# Mutating a nanobody against a VapC family toxin

The target was a VapC family toxin from a type II toxin-antitoxin system of a Rhodospirillaceae bacterium.

Target sequence: MTFIIDASVALKWYVEEEDSETARKLLQDTSRLEAPDLIIPEVTNFVWKKWRQHEFTQVQAESTVSSIMRLFETIHSSKTLSGHALNLSLTLDHPAYDCFYLACAEIRGAILVTADMKFHDKVKSSQFGDIVSSLDDLL

Starting nanobody: QVQLQESGGGLVQAGGSLRLSCAASGSDFADYALGWYRQAPGKQREFVAISIGGVNIYAGSVKGRFTISRDNAKNTVYLQMNSLEPEDTAVYYCNVRRKKASYWGQGTQVTVSA

Here is the predicted structure of the unmutated complex.
Amino acid sequence: MTFIIDASVALKWYVEEEDSETARKLLQDTSRLEAPDLIIPEVTNFVWKKWRQHEFTQVQAESTVSSIMRLFETIHSSKTLSGHALNLSLTLDHPAYDCFYLACAEIRGAILVTADMKFHDKVKSSQFGDIVSSLDDLL
Amino acid sequence: QVQLQESGGGLVQAGGSLRLSCAASGSDFADYALGWYRQAPGKQREFVAISIGGVNIYAGSVKGRFTISRDNAKNTVYLQMNSLEPEDTAVYYCNVRRKKASYWGQGTQVTVSA
Repeated sequence: MTFIIDASVALKWYVEEEDSETARKLLQDTSRLEAPDLIIPEVTNFVWKKWRQHEFTQVQAESTVSSIMRLFETIHSSKTLSGHALNLSLTLDHPAYDCFYLACAEIRGAILVTADMKFHDKVKSSQFGDIVSSLDDLL
Repeated sequence: QVQLQESGGGLVQAGGSLRLSCAASGSDFADYALGWYRQAPGKQREFVAISIGGVNIYAGSVKGRFTISRDNAKNTVYLQMNSLEPEDTAVYYCNVRRKKASYWGQGTQVTVSA
């Protein structure tokens, strides 16, 4: 099975917080993990914040950014996703950044896994409800 | 392909220490996510520790007692287990996540006697 992973899920791999153990189960099975390239600047900003807070060293921040790019089988170009993402954004009346992840899931015939329950619930109640999942739904 | 071999398990008295090793065979260094998990009889496999992106994370029940480390030159991950308790009795598995797949070792038995 192929999952599209958003930043809300991937960042839980690098911290110990609510649902981090569930998020790490995605790393433990044979499922294919993919993401749009938007995940790169999101992770980059996250590690910068952790460095500012003295929670990551510079080396840890650099290694995390490198690690995340190597955990995905495919990272999809925003250039190829943007038309689809805009269409979803207009259809759902929702900011485009999240819709890049959903567009990636739709084009790939995959399921988007997100820990953003506001976005999850909005998509779940729409015509796209069968391509989104929360961490709780993965068990 | 990647093959994982755990070693270092055994029988130890409560309060004792063990060091588990997991050696990866095959090609290139697989330093994406390296973890230890354990399964006691009749229980589900549970998280123990993970080393990911240079960050080490521990389950609450082992934090302060267990230390994960790695030797990238040897493709080996370690779990130093101190202050062992009978509740730590389990089969311990190492896990390596590579780009396309997760790989599991066969497990090593750790038994902590009262």

Residues are numbered sequentially along each chain, not by an antibody scheme. All structures and binding outcomes here were computed, and none came from an assay.

The starting nanobody used both its loops and its framework. In CDR2, I50, I52, V55 and I57 lay against the target's R24, Y14, L71, F56, V15 and E16. Framework residues Y37 and W104 met the target's Q28, while F47 rested on its E21 and R24. In CDR3, R97 and S102 engaged the stretch from the target's L27 to L33, and K99 and K100 touched its E73.

## Round 1: I50E

For the I50E variant, predicted affinity declined sharply. The binder's I50 had rested against the target's R24, and the mutant could not be placed with confidence. Glutamate might seem a natural partner for arginine, but it probably gave up useful nonpolar contact and put a charge where it was poorly solvated.

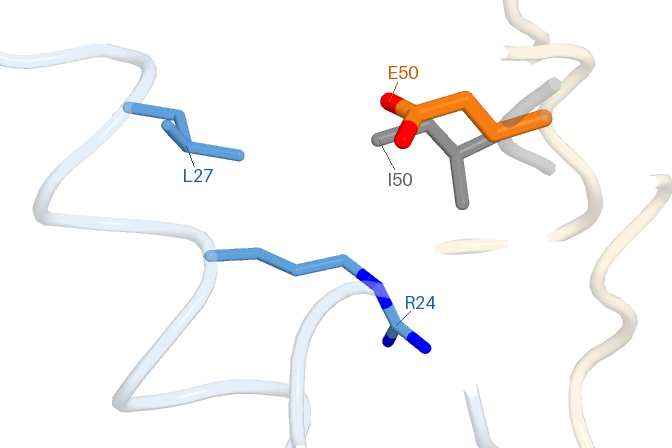
I50E beside target R24 and L27, with the old side chain gray, the new one orange and target residues blue. In every panel, a dashed line is a polar contact in that particular model; the text goes by what most predictions agree on, which may be fewer bonds.

## Round 2: I57R and N95R

The predicted outcome for I57R with N95R, against the best design so far, was a large loss. In CDR2, I57 had covered the target's Y14, V15 and E16, while N95 in CDR3 only grazed its L27 and Q28. No reliable binding arrangement emerged. Long, charged side chains may have fitted poorly here, but neither mutation could be blamed individually.

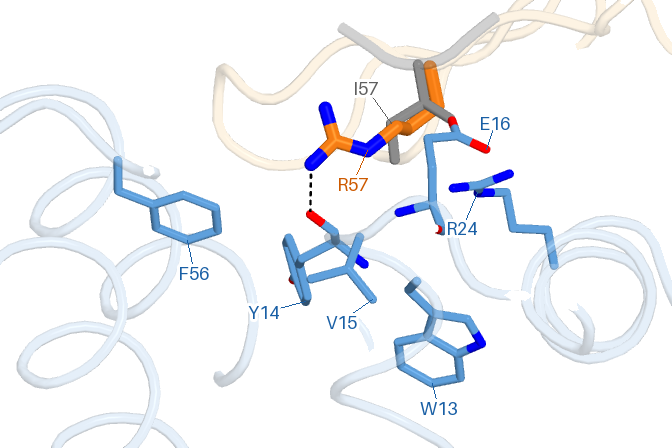
I57R with target Y14, V15, E16 and R24.

## Round 3: V55I and S102A

The model suggested that V55I with S102A enhanced recognition of the target. The larger isoleucine kept the contact with the target's F56 and also reached its Q60. Alanine gave up serine's hydrogen bond to the target's Q28 backbone, but stayed against Q28 and D29 and formed a backbone-to-backbone hydrogen bond with D29. Either change could have helped, and both were carried forward.

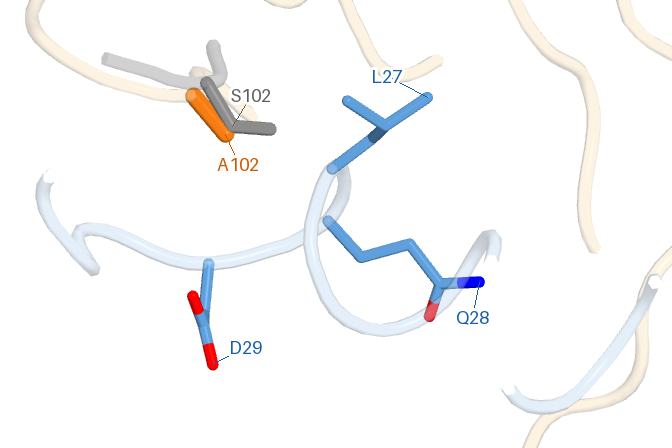
S102A with target L27, Q28 and D29.

## Round 4: D31E and R97Y

With D31E and R97Y, predicted binding went down. In CDR1, glutamate preserved aspartate's salt bridge to the target's R70. Tyrosine at 97 still lay on the target's L27 and L33 and added L71, but lost arginine's hydrogen bonds to the D29 and S31 backbone. The binder's K99 also left the target's E73. The missing hydrogen bonds were a plausible cause, though D31E was not tested separately.

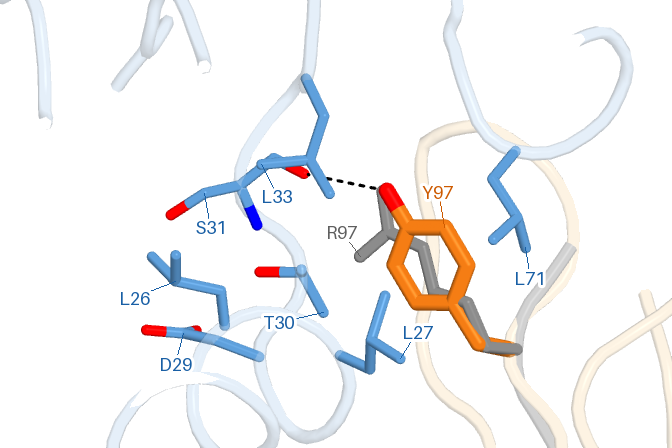
R97Y with target L27, D29, S31, L33 and L71.

## Round 5: I57F

With I57F in place, the binder was predicted to roughly match the best design so far. Phenylalanine kept isoleucine's contacts with the target's Y14, V15 and E16 and extended to R24. The site evidently had room for a ring, but the extra contact brought no clear benefit, and I57 stayed.

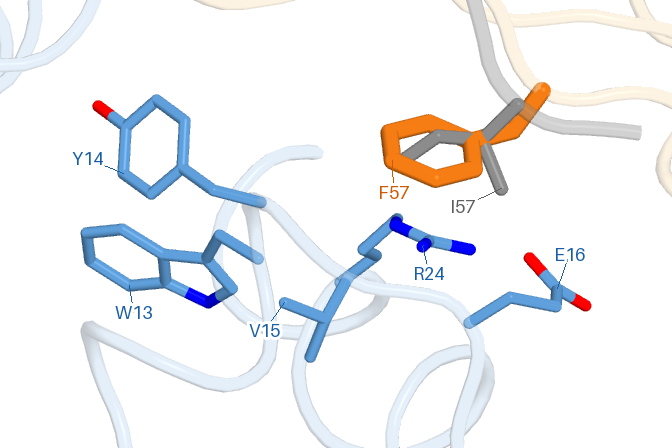
I57F with target Y14, V15, E16 and R24.

## Round 6: I55Y

Once I55Y was made, the modelled interaction was severely undermined. Tyrosine touched the target's F56 and Q60, as isoleucine had, and added Y14. These contacts did not explain the loss. One possibility is that the hydroxyl was partly buried without a hydrogen-bonding partner.

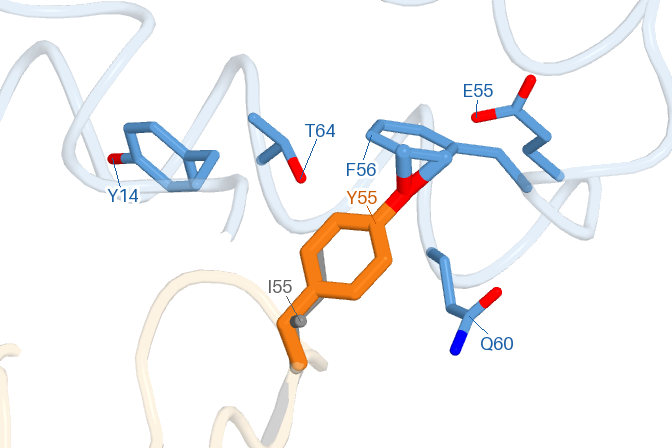
I55Y with target Y14, F56, Q60 and T64.

## Round 7: I55V and Y58D

For the variant with I55V and Y58D, predicted affinity held about steady. Valine kept the target's F56 but no longer reached its Q60. At 58, tyrosine had only brushed the target's E16, and aspartate made no lasting contact. Meanwhile the binder's K99 gained the target's L71. The changes were either minor or offset one another, and neither was kept.

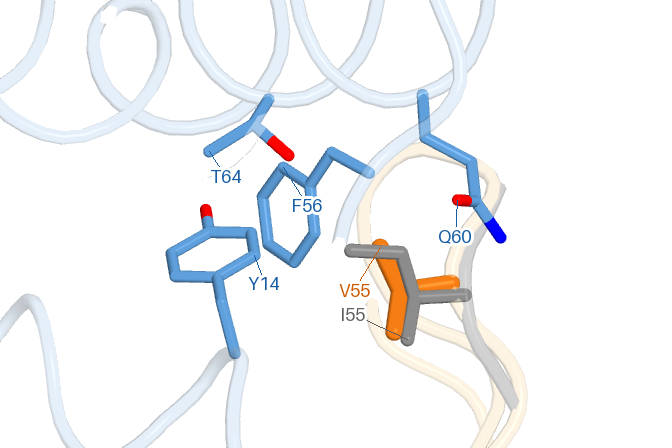
I55V with target Y14, F56 and Q60.

## Round 8: G53N and N95H

The computed outcome for G53N with N95H was a large loss. The binder's G53 had lightly touched the target's Y14, Q60, S63, T64 and S67, and N95 had skimmed its L27 and Q28. The mutant found no convincing placement. Both mutations added bulk close to the target, so crowding at either site was possible.

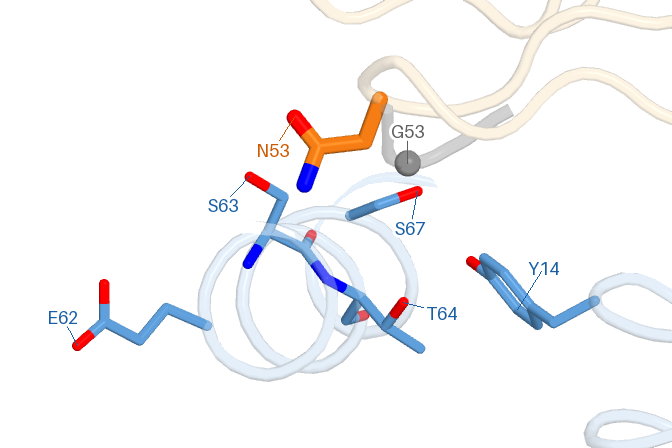
G53N laid onto the earlier design's pose, with target Y14, S63, T64 and S67.

## Round 9: I57F and R98S

The model suggested that I57F with R98S improved recognition, and both were carried forward. F57 again added the target's R24 to its contacts. In CDR3, R98 had made no stable contact, whereas serine lightly touched the target's R70 and L71. The binder's K99 and K100 stopped packing against the target's E73, and K99 formed a backbone-to-backbone hydrogen bond with it instead.

Since I57F alone had been neutral, R98S made the difference, at least alongside F57. Removing a long, positive side chain near the target's R70 may have let the loop settle.

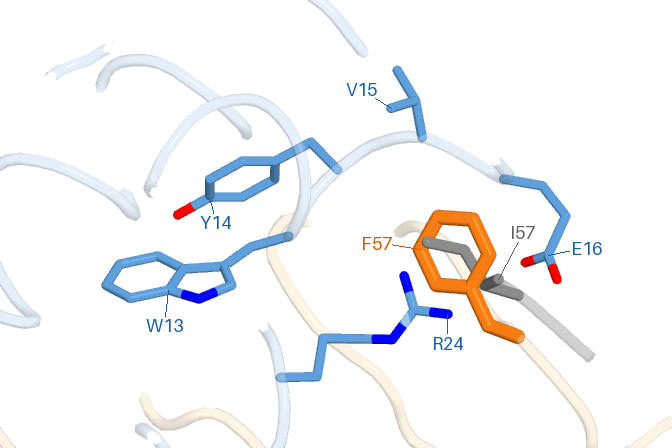
I57F with target Y14, V15, E16 and R24.

## Round 10: A101S and A102E

With A101S and A102E, predicted binding fell steeply. Serine lost the faint contact that A101 had made with the target's T30. Glutamate at 102 kept the target's Q28 and added T30, but it also brought a negative charge near the target's D29. Repulsion was a reasonable guess, although the two mutations were not separated.

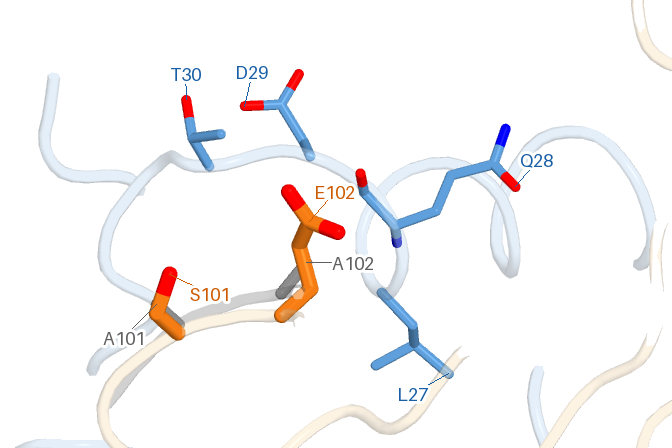
A102E and A101S with target Q28, D29 and T30.

## Round 11: G53N

With G53N alone, the binder was predicted to fall far short of the best design so far. Asparagine replaced glycine's glancing contacts with hydrogen bonds to the target's S66 and R70 and packing against S67. However, the binder's I55 lost the target's F56 and Q60, and I50 moved from the target's R24 to L27. Making room for a side chain seems to have displaced CDR2, costing more than the new bonds repaid.

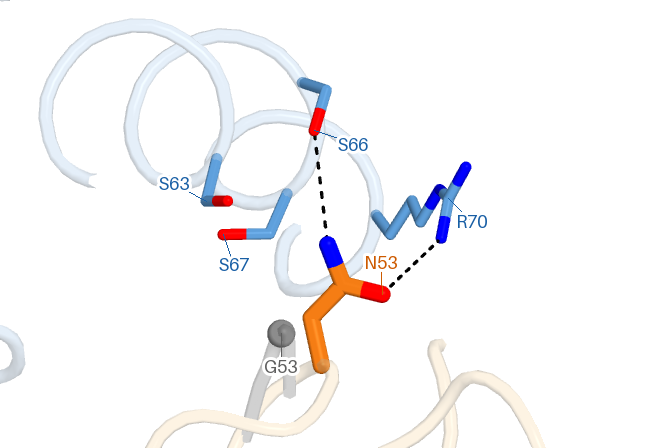
G53N with the old binder laid onto the new pose, beside target S63, S66, S67 and R70.

## Round 12: I55F

Once I55F was made, the modelled interaction was strengthened, and the mutation was kept. Phenylalanine held the target's F56 and Q60 and added Y14, though the binder's K99 lost a contact with the target's F72.

Tyrosine had reached the same residues in round 6 and fared much worse. This suggested that the aromatic patch suited a ring without a hydroxyl, with the caveat that positions 57 and 98 had also changed in between.

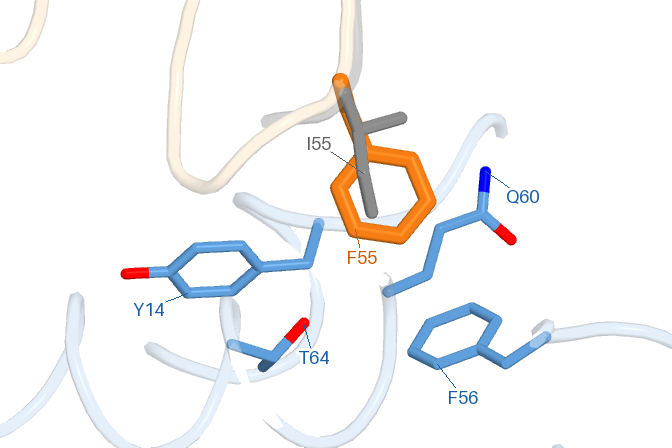
I55F with target Y14, F56, Q60 and T64.

## Round 13: R97W

For the R97W variant, predicted affinity dropped sharply. Tryptophan kept the target's L27 and L33, and both packed on L71 and hydrogen-bonded to its backbone. Like tyrosine, it lost the bonds to the target's D29 and S31 backbone. Elsewhere, the binder's I52 traded the target's L71 for W13, and the binder's D31 gained a hydrogen bond to the target's S66. Arginine probably suited this site because its stem could lie on the leucines while its tip bonded to the loop.

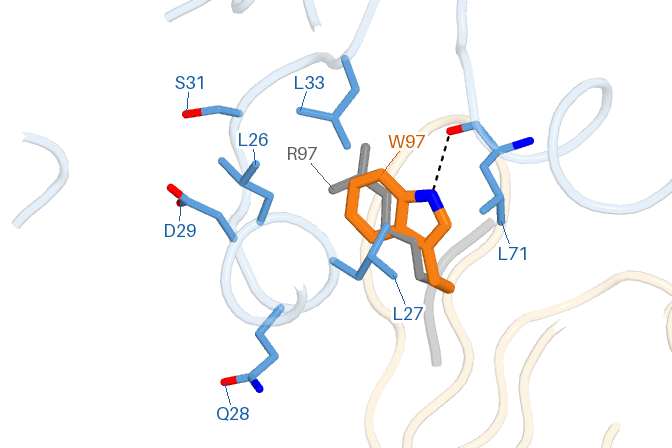
R97W with target L27, D29, S31, L33 and L71.

## Round 14: K99G and K100R

The predicted outcome for K99G with K100R was a loss. Glycine kept the backbone hydrogen bond to the target's E73 and added one to its R70. Arginine at 100, like lysine, only brushed E73. The binder's R97 also gained hydrogen bonds to the target's L26 and L27 backbone. Nothing in these contacts accounted for the decline.

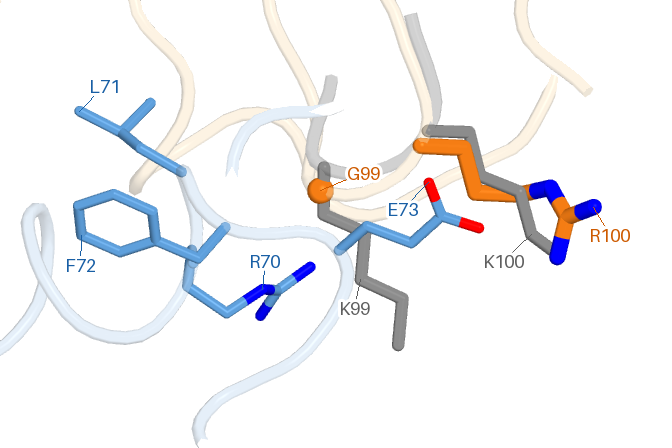
K99G and K100R with target R70, L71, F72 and E73.

## Round 15: K99G

The model suggested that K99G alone hindered recognition, so K100R was not needed for a loss. The same extra backbone bonds appeared at the binder's G99 and R97, again leaving the result unexplained. Glycine may have made the free loop more flexible and costlier to order, or lysine's charge may have been useful near the target's E73.

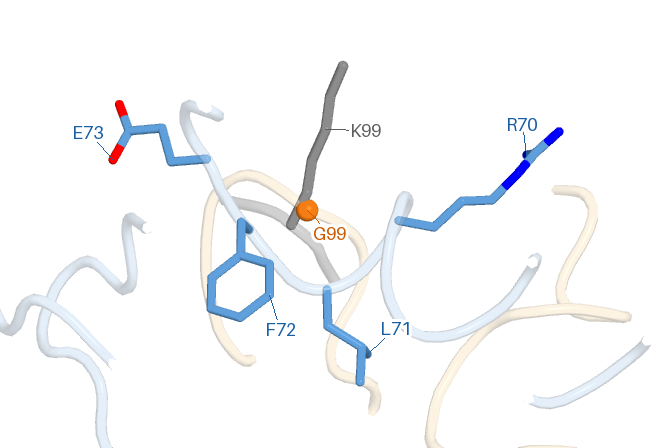
K99G with target R70, L71, F72 and E73.

## The best design and what the target wants

The best design came from round 12 and differed from the start by V55F, I57F, R98S and S102A. It was predicted to bind far better than the starting nanobody, with moderate confidence in the modelled interface.

Final sequence: QVQLQESGGGLVQAGGSLRLSCAASGSDFADYALGWYRQAPGKQREFVAISIGGFNFYAGSVKGRFTISRDNAKNTVYLQMNSLEPEDTAVYYCNVRSKKAAYWGQGTQVTVSA

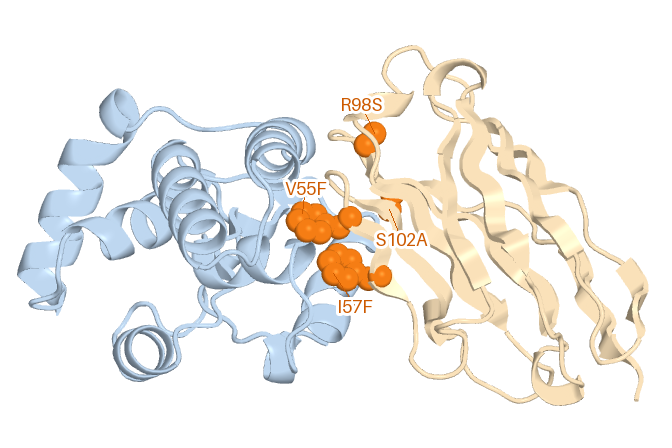
The final complex, with the target pale blue, the binder pale orange and side chains that differ from the start as orange spheres.

The predictions favored a nonpolar CDR2: phenylalanine at 55 against the target's Y14 and F56, isoleucine or phenylalanine at 57, isoleucine at 50 and glycine at 53. In CDR3 they favored arginine at 97 to span the target's leucines and loop backbone, serine at 98 alongside F57, and lysine at 99. Alanine at 102 also suited them, though it was never tested alone. The binder's I52, the Y37 and W104 contacts with the target's Q28, and the salt bridge from the binder's D31 to the target's R70 all featured in the final interface, but their individual worth was not established.

The predictions disfavored glutamate at 50, asparagine at 53, tyrosine at 55, aromatic rings at 97 and glycine at 99. Arginine at 57, larger residues at 95 and glutamate at 102 were suspect only from paired mutations. Added contacts or hydrogen bonds often accompanied weaker predicted binding, especially when they displaced existing ones.